Q: The target is a DsrH/TusB family sulfur metabolism protein from Succinimonas, possibly one domain of it: MDNTEKSQVAPGKTSEALPETAAEDNNLAGTAVSPASSAPRVFIINTDPRNSDILSRCLKTMHPDDILYLMGDGVNALLDDELFDVLTDVPSLYVSSYDMTARGINVFCGEEANAAQLVELVSKYGSPVTFK

The starting nanobody, numbered sequentially along its chain, is: QVQLVESGGGSAQPGGSLRLSCAVSGSTSNIYSVGWFRQAPGKQRELVARINSRTGKINYADSVKGRFTISRDNGWNTVYLQSNSLKPEDSAVYYCNVLKVNRESGSGSQYWGQGTQVTVSS

Folding the sequences together gives this model.
């Protein structure tokens, strides 16, 4: 007897359901109507991203509407030509003016921000994700 | 030392087109990039498209890829954004942006226009 009632398209053991296919099977052909946007999140990089892949990993995790905020040693990304090129392409970027001044950094992209702006972003979008 | 004036905004129907222009006056030396940003009410200003003058690379926001085209004249005196297949979510104030960077002196300046409104009715 063919297992036609076994329209279970992926009948495996329960915990072995493919992570992607079990939850969002065929999102390749899913709801391509209009992208449902999630609420923007604030991502913070506060460690020096030179000589690491933290910036690229952070950007891969972010959605297009998410906000990147560089503070602490994170502003040192502005000193690296290749990282600077990547940063100019970030849709919503803030850089800490205090941390730039403390490090003598006079070149930036995106928008300068102070602590009041960070508080405003967190008040609007919720607790930030500090990316490591 | 640089002033930016946007024009070409206005109203469009869904699926329509608008061509935005940005007149760049003043010195064009040390231009690192030119681009377009937009800001809808209640949202952060976001990058739409950018040309990197060092590499010639063009980057588009995912939401506009395939619909918008950025270009500029040879002298960097005019920057354009051809906006096709417009959607209501494209409604925003559009800002021209010029970033100048002098790596020898370690200095940079960022310039913004006053913005031009684009409204796409639903």

A: All the structures and binding effects here come from computation, with none measured experimentally.

Q: What does the first step, Y32H/R103Y, do?

A: It is predicted to impair binding severely. In the parent, the binder's Tyr32 in CDR1 rests against target Phe84 and hydrogen-bonds to Asp85, while Arg103 in CDR3 forms a salt bridge with target Asp81. Histidine has less reach and tyrosine has no positive charge, so either mutation could explain why the variant finds no reliable pose.

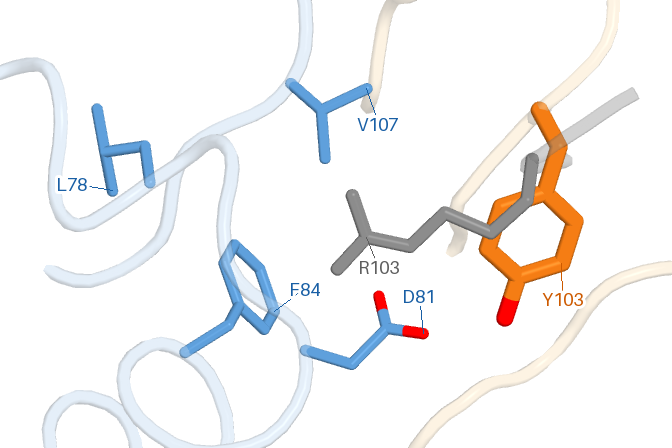
R103Y is overlaid on the parent's pose near target Asp81 and Phe84, with the old side chain gray, the new one orange and target residues blue. These views use one predicted model apiece and draw its polar contacts as dashes; some don't hold up in repeat predictions, and the text doesn't count them.

Q: What about T28I/S105E/G106R?

A: The modelled interface improves, and this becomes the parent. Binder positions 28 in CDR1 and 105 in CDR3 make no lasting target contact before or after. Gly106 grazes target Asn106 and Val107, whereas Arg106 grazes Leu79 and Asn106. The pose shifts, but these faint contacts do not explain the gain or single out a mutation.

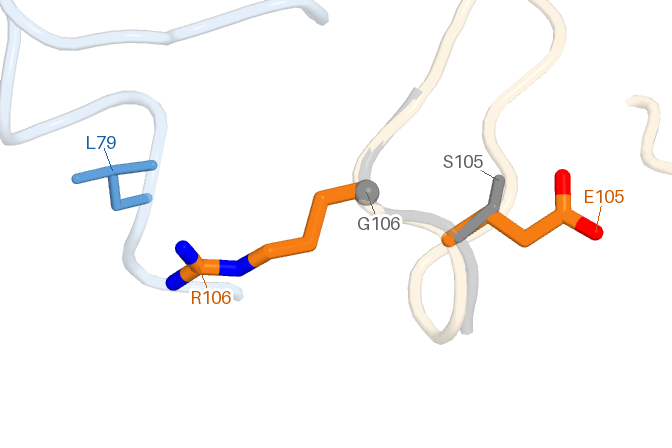
G106R and S105E are shown with target Leu79, the old binder overlaid on the new pose.

Q: How does I58L/R103P/S107G fare?

A: Predicted binding is greatly reduced, with no dependable pose. The binder's Ile58 in CDR2 has no steady contact, and Ser107 in CDR3 only brushes the target. Losing Arg103's salt bridge to target Asp81 is the clearest suspect, although proline and glycine could also reshape the loop.

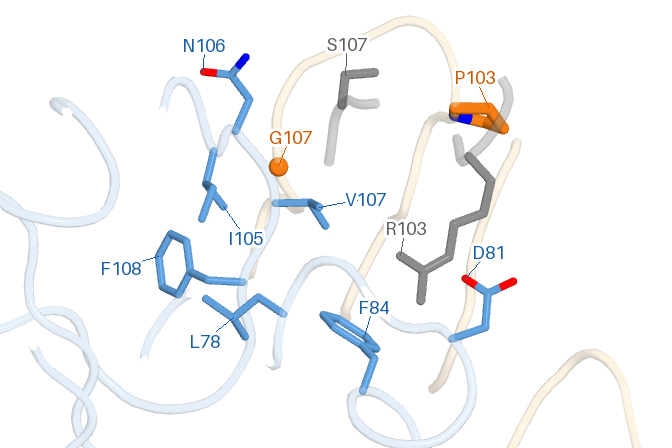
S107G and R103P are overlaid on the parent's pose near target Asp81, Asn106 and Val107.

Q: And Y32S/G108E?

A: The modelled interface deteriorates sharply. Serine is probably too small to replace the binder's Tyr32 against target Phe84, Thr88 and Asp85. Gly108 in CDR3 makes a backbone-to-backbone hydrogen bond with target Asn106, a close approach that glutamate might obstruct. The variant cannot be placed reliably, and either mutation may be responsible.

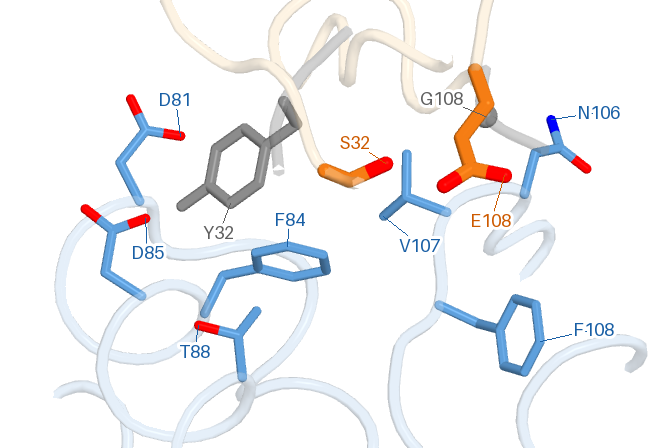
G108E and Y32S are shown with target Phe84, Asp85, Thr88 and Asn106.

Q: What happens with R50I/S53R/L99E?

A: This is predicted to weaken binding greatly, leaving the pose uncertain. The binder's Arg50 in CDR2 lies against target Thr88, hydrogen-bonds to it and forms a salt bridge with Asp89. Isoleucine cannot supply those polar contacts. Leu99 in CDR3 touches target Phe84, an unfavorable neighbor for glutamate's charge, while Ser53 in CDR2 has no steady partner. The effects cannot be separated.

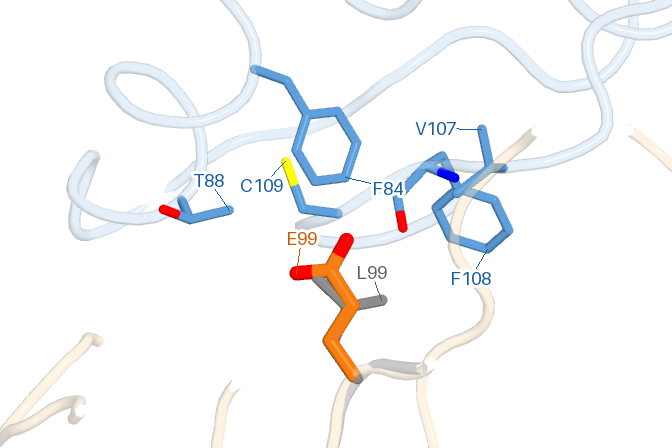
L99E is overlaid on the parent's pose near target Phe84 and Val107.

Q: What does Y32F do by itself?

A: Predicted binding falls steeply, and no convincing pose emerges. Phenylalanine keeps the ring that meets target Phe84 and Thr88 but lacks the hydroxyl that bonds to Asp85. That suggests the hydroxyl matters. Histidine and serine can also hydrogen-bond, but may be too short to do so from here.

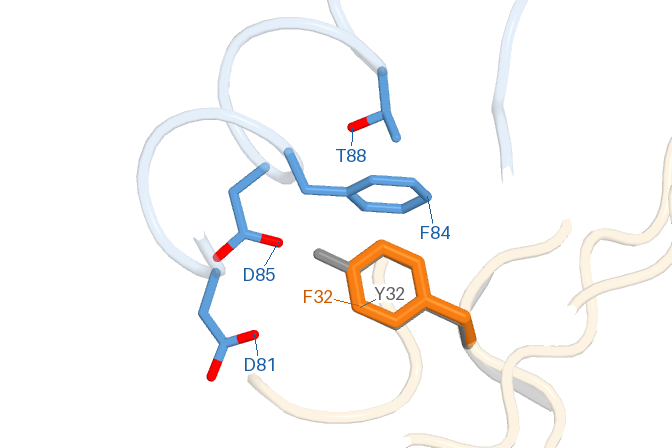
Y32F is overlaid on the parent's pose near target Phe84, Asp85 and Thr88.

Q: What about V34I/R106Q?

A: This pair is predicted to strengthen binding and is carried forward. Binder position 34 in CDR1 has no steady target contact with either side chain. Gln106 lightly touches target Asn106 and Val107, where arginine brushed Leu79 and Asn106. The pose shifts, and the binder's Arg103 gains a hydrogen bond to the backbone of target Leu78. The benefit may therefore be indirect, and neither mutation can take sole credit.

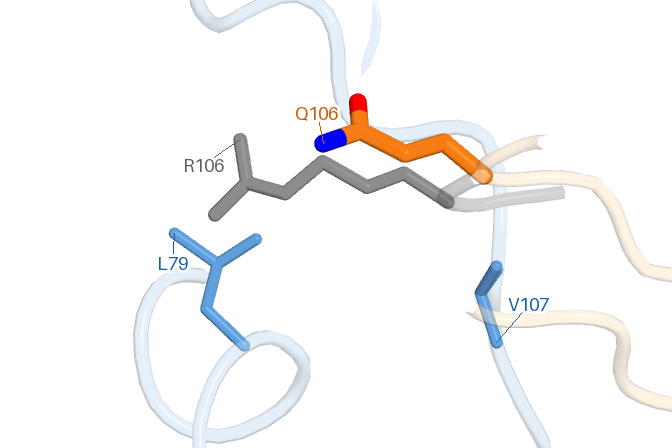
R106Q is shown with target Leu79 and Val107.

Q: How does R50Y/G108Y/Q110M turn out?

A: Predicted binding is much reduced, with no trustworthy pose. In this parent, Arg50 forms salt bridges with target Asp85 and Asp89, which tyrosine cannot make. Binder position 108, lightly touching target Asn106 and Val107, acquires a bulky ring. Methionine also lacks the amide of the binder's Gln110 in CDR3, a residue that hydrogen-bonds to the backbone of target Gly110. Any of these could contribute.

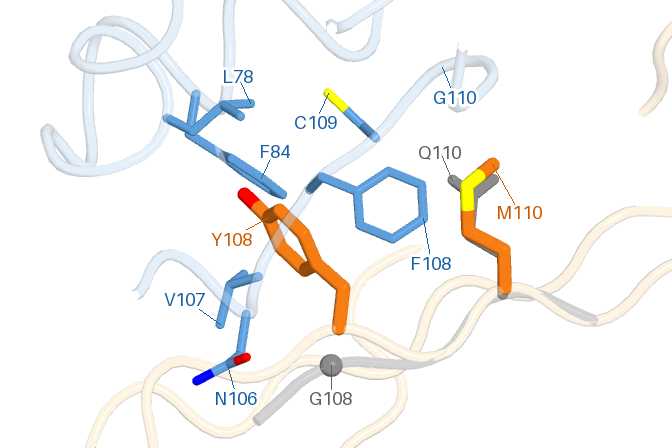
G108Y and Q110M are overlaid on the parent's pose near target Asn106, Val107 and Gly110.

Q: And R50Y/V101L?

A: The pair is predicted to impair binding heavily. The binder again loses its charge at position 50, beside target Asp85 and Asp89. Val101 in CDR3 sits against target Phe84 and Val107, and leucine, though also hydrophobic, is longer and may fit poorly. With no settled pose, the cause remains open.

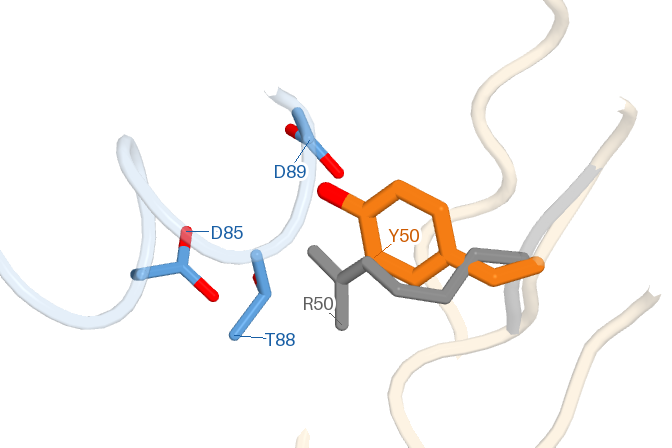
R50Y is overlaid on the parent's pose near target Asp85, Thr88 and Asp89.

Q: What comes of Y32L/R50G/V101L?

A: The modelled interface deteriorates badly, and the binder has no clear placement. Its Tyr32 and Arg50 both engage target Asp85 and Thr88, and neither leucine nor glycine has a polar side chain to take over. Leu101 may also disturb the fit against target Phe84, but that effect is not isolated.

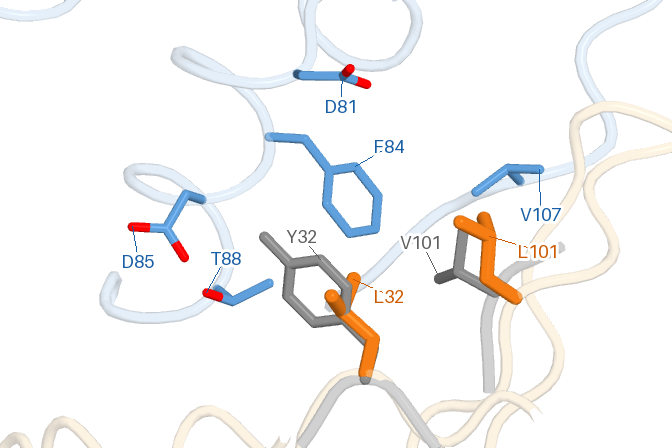
Y32L and V101L are overlaid on the parent's pose near target Phe84, Asp85 and Val107.

Q: What does Q106G do?

A: Restoring the starting glycine is predicted to weaken binding greatly. Both residues just skim target Asn106 and Val107. The pose shifts, and the binder's Arg54 in CDR2 even gains a salt bridge with target Asp85, so the contacts do not explain the loss. Glycine may leave CDR3 too flexible.

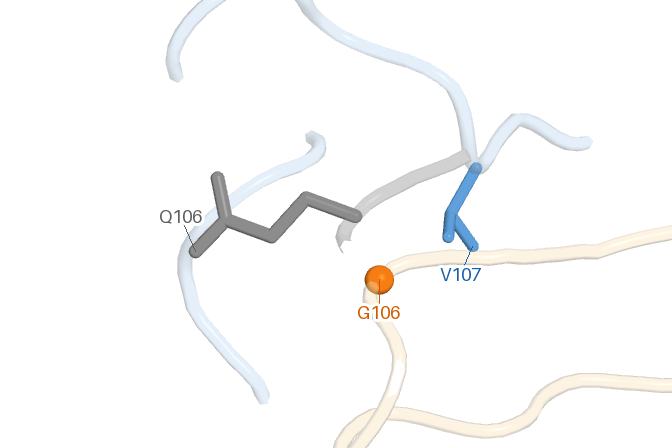
Q106G is shown with target Val107.

Q: And S107E?

A: Predicted binding is improved, making this the new parent. The binder's Ser107 brushes target Asn106 and Val107, while glutamate brushes only Val107. The gain belongs to this mutation, but no new hydrogen bond or salt bridge accounts for it.

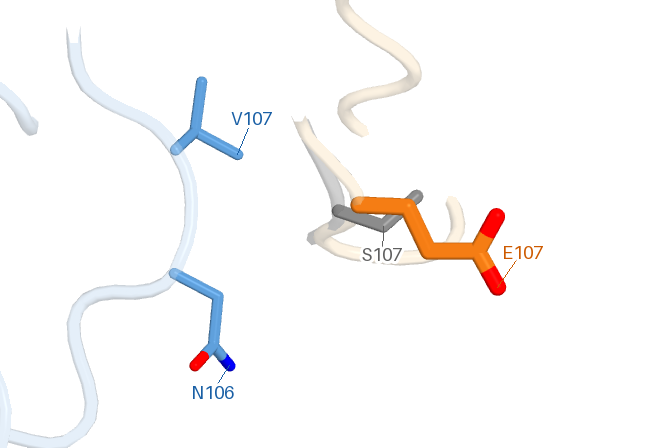
S107E is shown with target Asn106 and Val107.

Q: What happens with Q110H?

A: It is predicted to impair binding severely, and the pose becomes unreliable. The binder's Gln110 hydrogen-bonds to the backbone of target Gly110. Histidine's rigid ring may be unable to match the reach and geometry of glutamine's flexible amide.

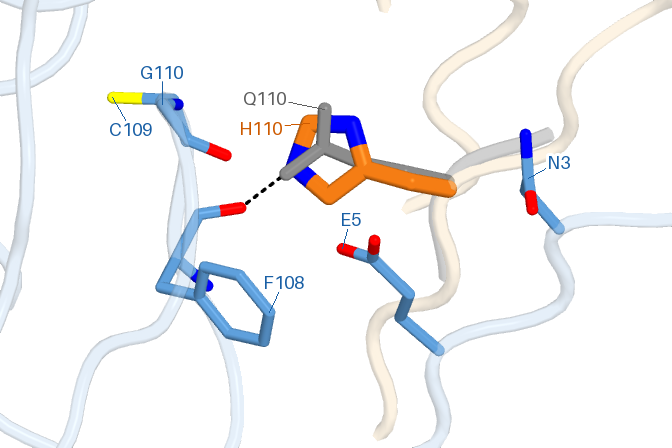
Q110H is shown with target Phe108, Cys109 and Gly110.

Q: How does V101E/R103N/Q110G fare?

A: Predicted binding drops sharply, with no credible pose. Glu101 brings a charge to the binder's hydrophobic contact with target Phe84 and Val107. Asn103 lacks the charge and length that let arginine engage target Asp81 and the Leu78 backbone. Glycine at binder position 110 has no side chain to bond with the target backbone. Each is a plausible cause.

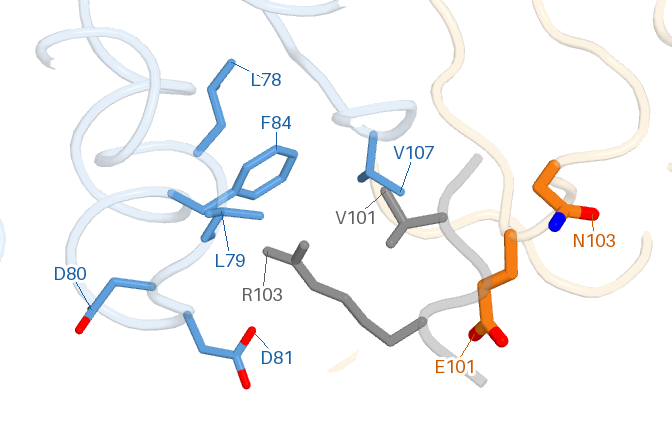
R103N and V101E are overlaid on the parent's pose near target Leu78, Asp81, Phe84 and Val107.

Q: What about G108R?

A: The modelled interface deteriorates greatly, and the binder's placement is uncertain. Its Gly108 makes only slight contact with target Asn106 and Val107. Since the variants carrying glutamate or tyrosine here also fare poorly, the loop may need glycine's small size or backbone freedom, whatever the replacement's charge.

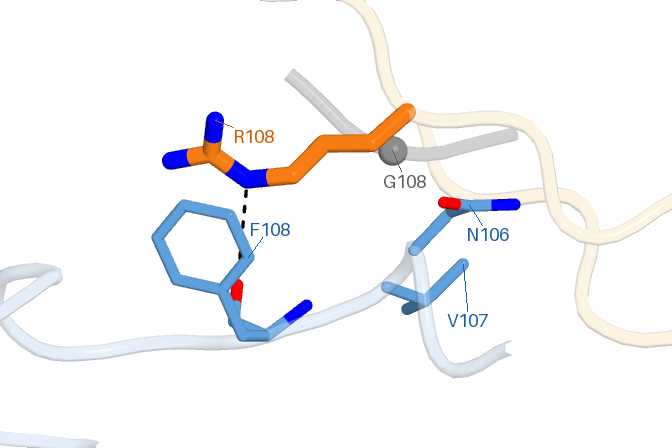
G108R is shown with target Asn106, Val107 and Phe108.

Q: And R54E?

A: Predicted binding is essentially unchanged, so the parent stays. Binder position 54 has no steady target contact in either version, which probably explains why it tolerates a charge reversal. The pose shifts, with the binder's Arg103 gaining packing against target Asp81 but losing its hydrogen bond to the Leu78 backbone.

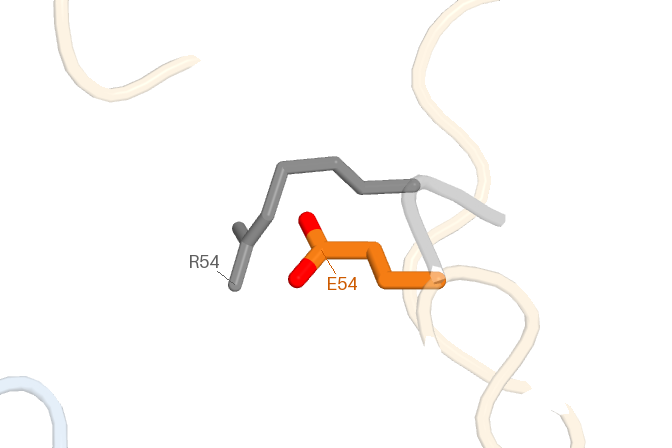
R54E is shown with no target residue close enough to be drawn.

Q: Which design is best overall?

A: It is the one reached with S107E, which differs from the start by T28I/V34I/S105E/G106Q/S107E. Its predicted binding is greatly improved, and its interface is modelled with confidence.

Its sequence is: QVQLVESGGGSAQPGGSLRLSCAVSGSISNIYSIGWFRQAPGKQRELVARINSRTGKINYADSVKGRFTISRDNGWNTVYLQSNSLKPEDSAVYYCNVLKVNREEQEGSQYWGQGTQVTVSS

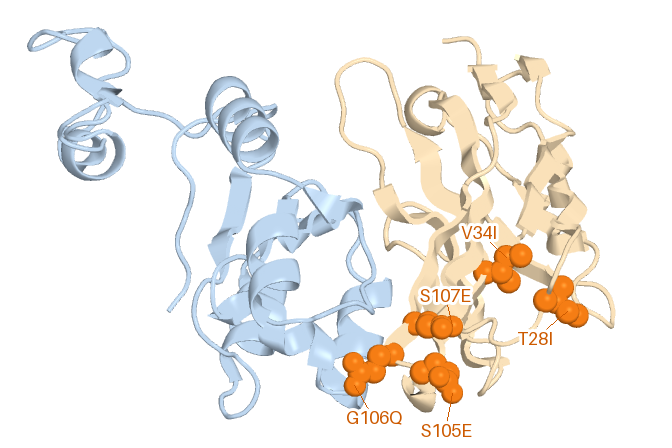
The whole final complex shows the target in pale blue and the binder in pale orange, with side chains that differ from the start as orange spheres.

Q: What does this target want from a binder?

A: The predictions favor hydrophobic cover for target Phe84, supplied by Tyr32, Leu99 and Val101, with polar partners for the acidic residues nearby. The binder's Tyr32 and Asn52 hydrogen-bond to Asp85, Arg103 pairs with Asp81, Arg50 engages Thr88, and Asn59 rests against Asp89. CDR3 also favors Gly108 and Gln110. Single mutations support keeping Tyr32, Gln106, Gly108 and Gln110, whereas the evidence for Arg50, Leu99, Val101 and Arg103 comes from combined changes.

The framework carries part of the modelled interface too, though no step tests it. The binder's Gln44 meets target Ile67, Tyr94, Leu121 and Tyr125, Arg45 pairs with Glu111, Leu47 lies against Asp89 and Pro91, and Gly42 hydrogen-bonds through its backbone to Lys124. The binder's Glu46 remains near the like charge of target Asp65.

The predicted gains all come from positions with little or no direct contact, notably the tip of CDR3, where Gln106 and Glu107 are favored. The predictions argue for varying such peripheral positions, and against removing Tyr32's hydroxyl, neutralizing Arg50 or Arg103, placing charge against target Phe84, or adding bulk at binder position 108.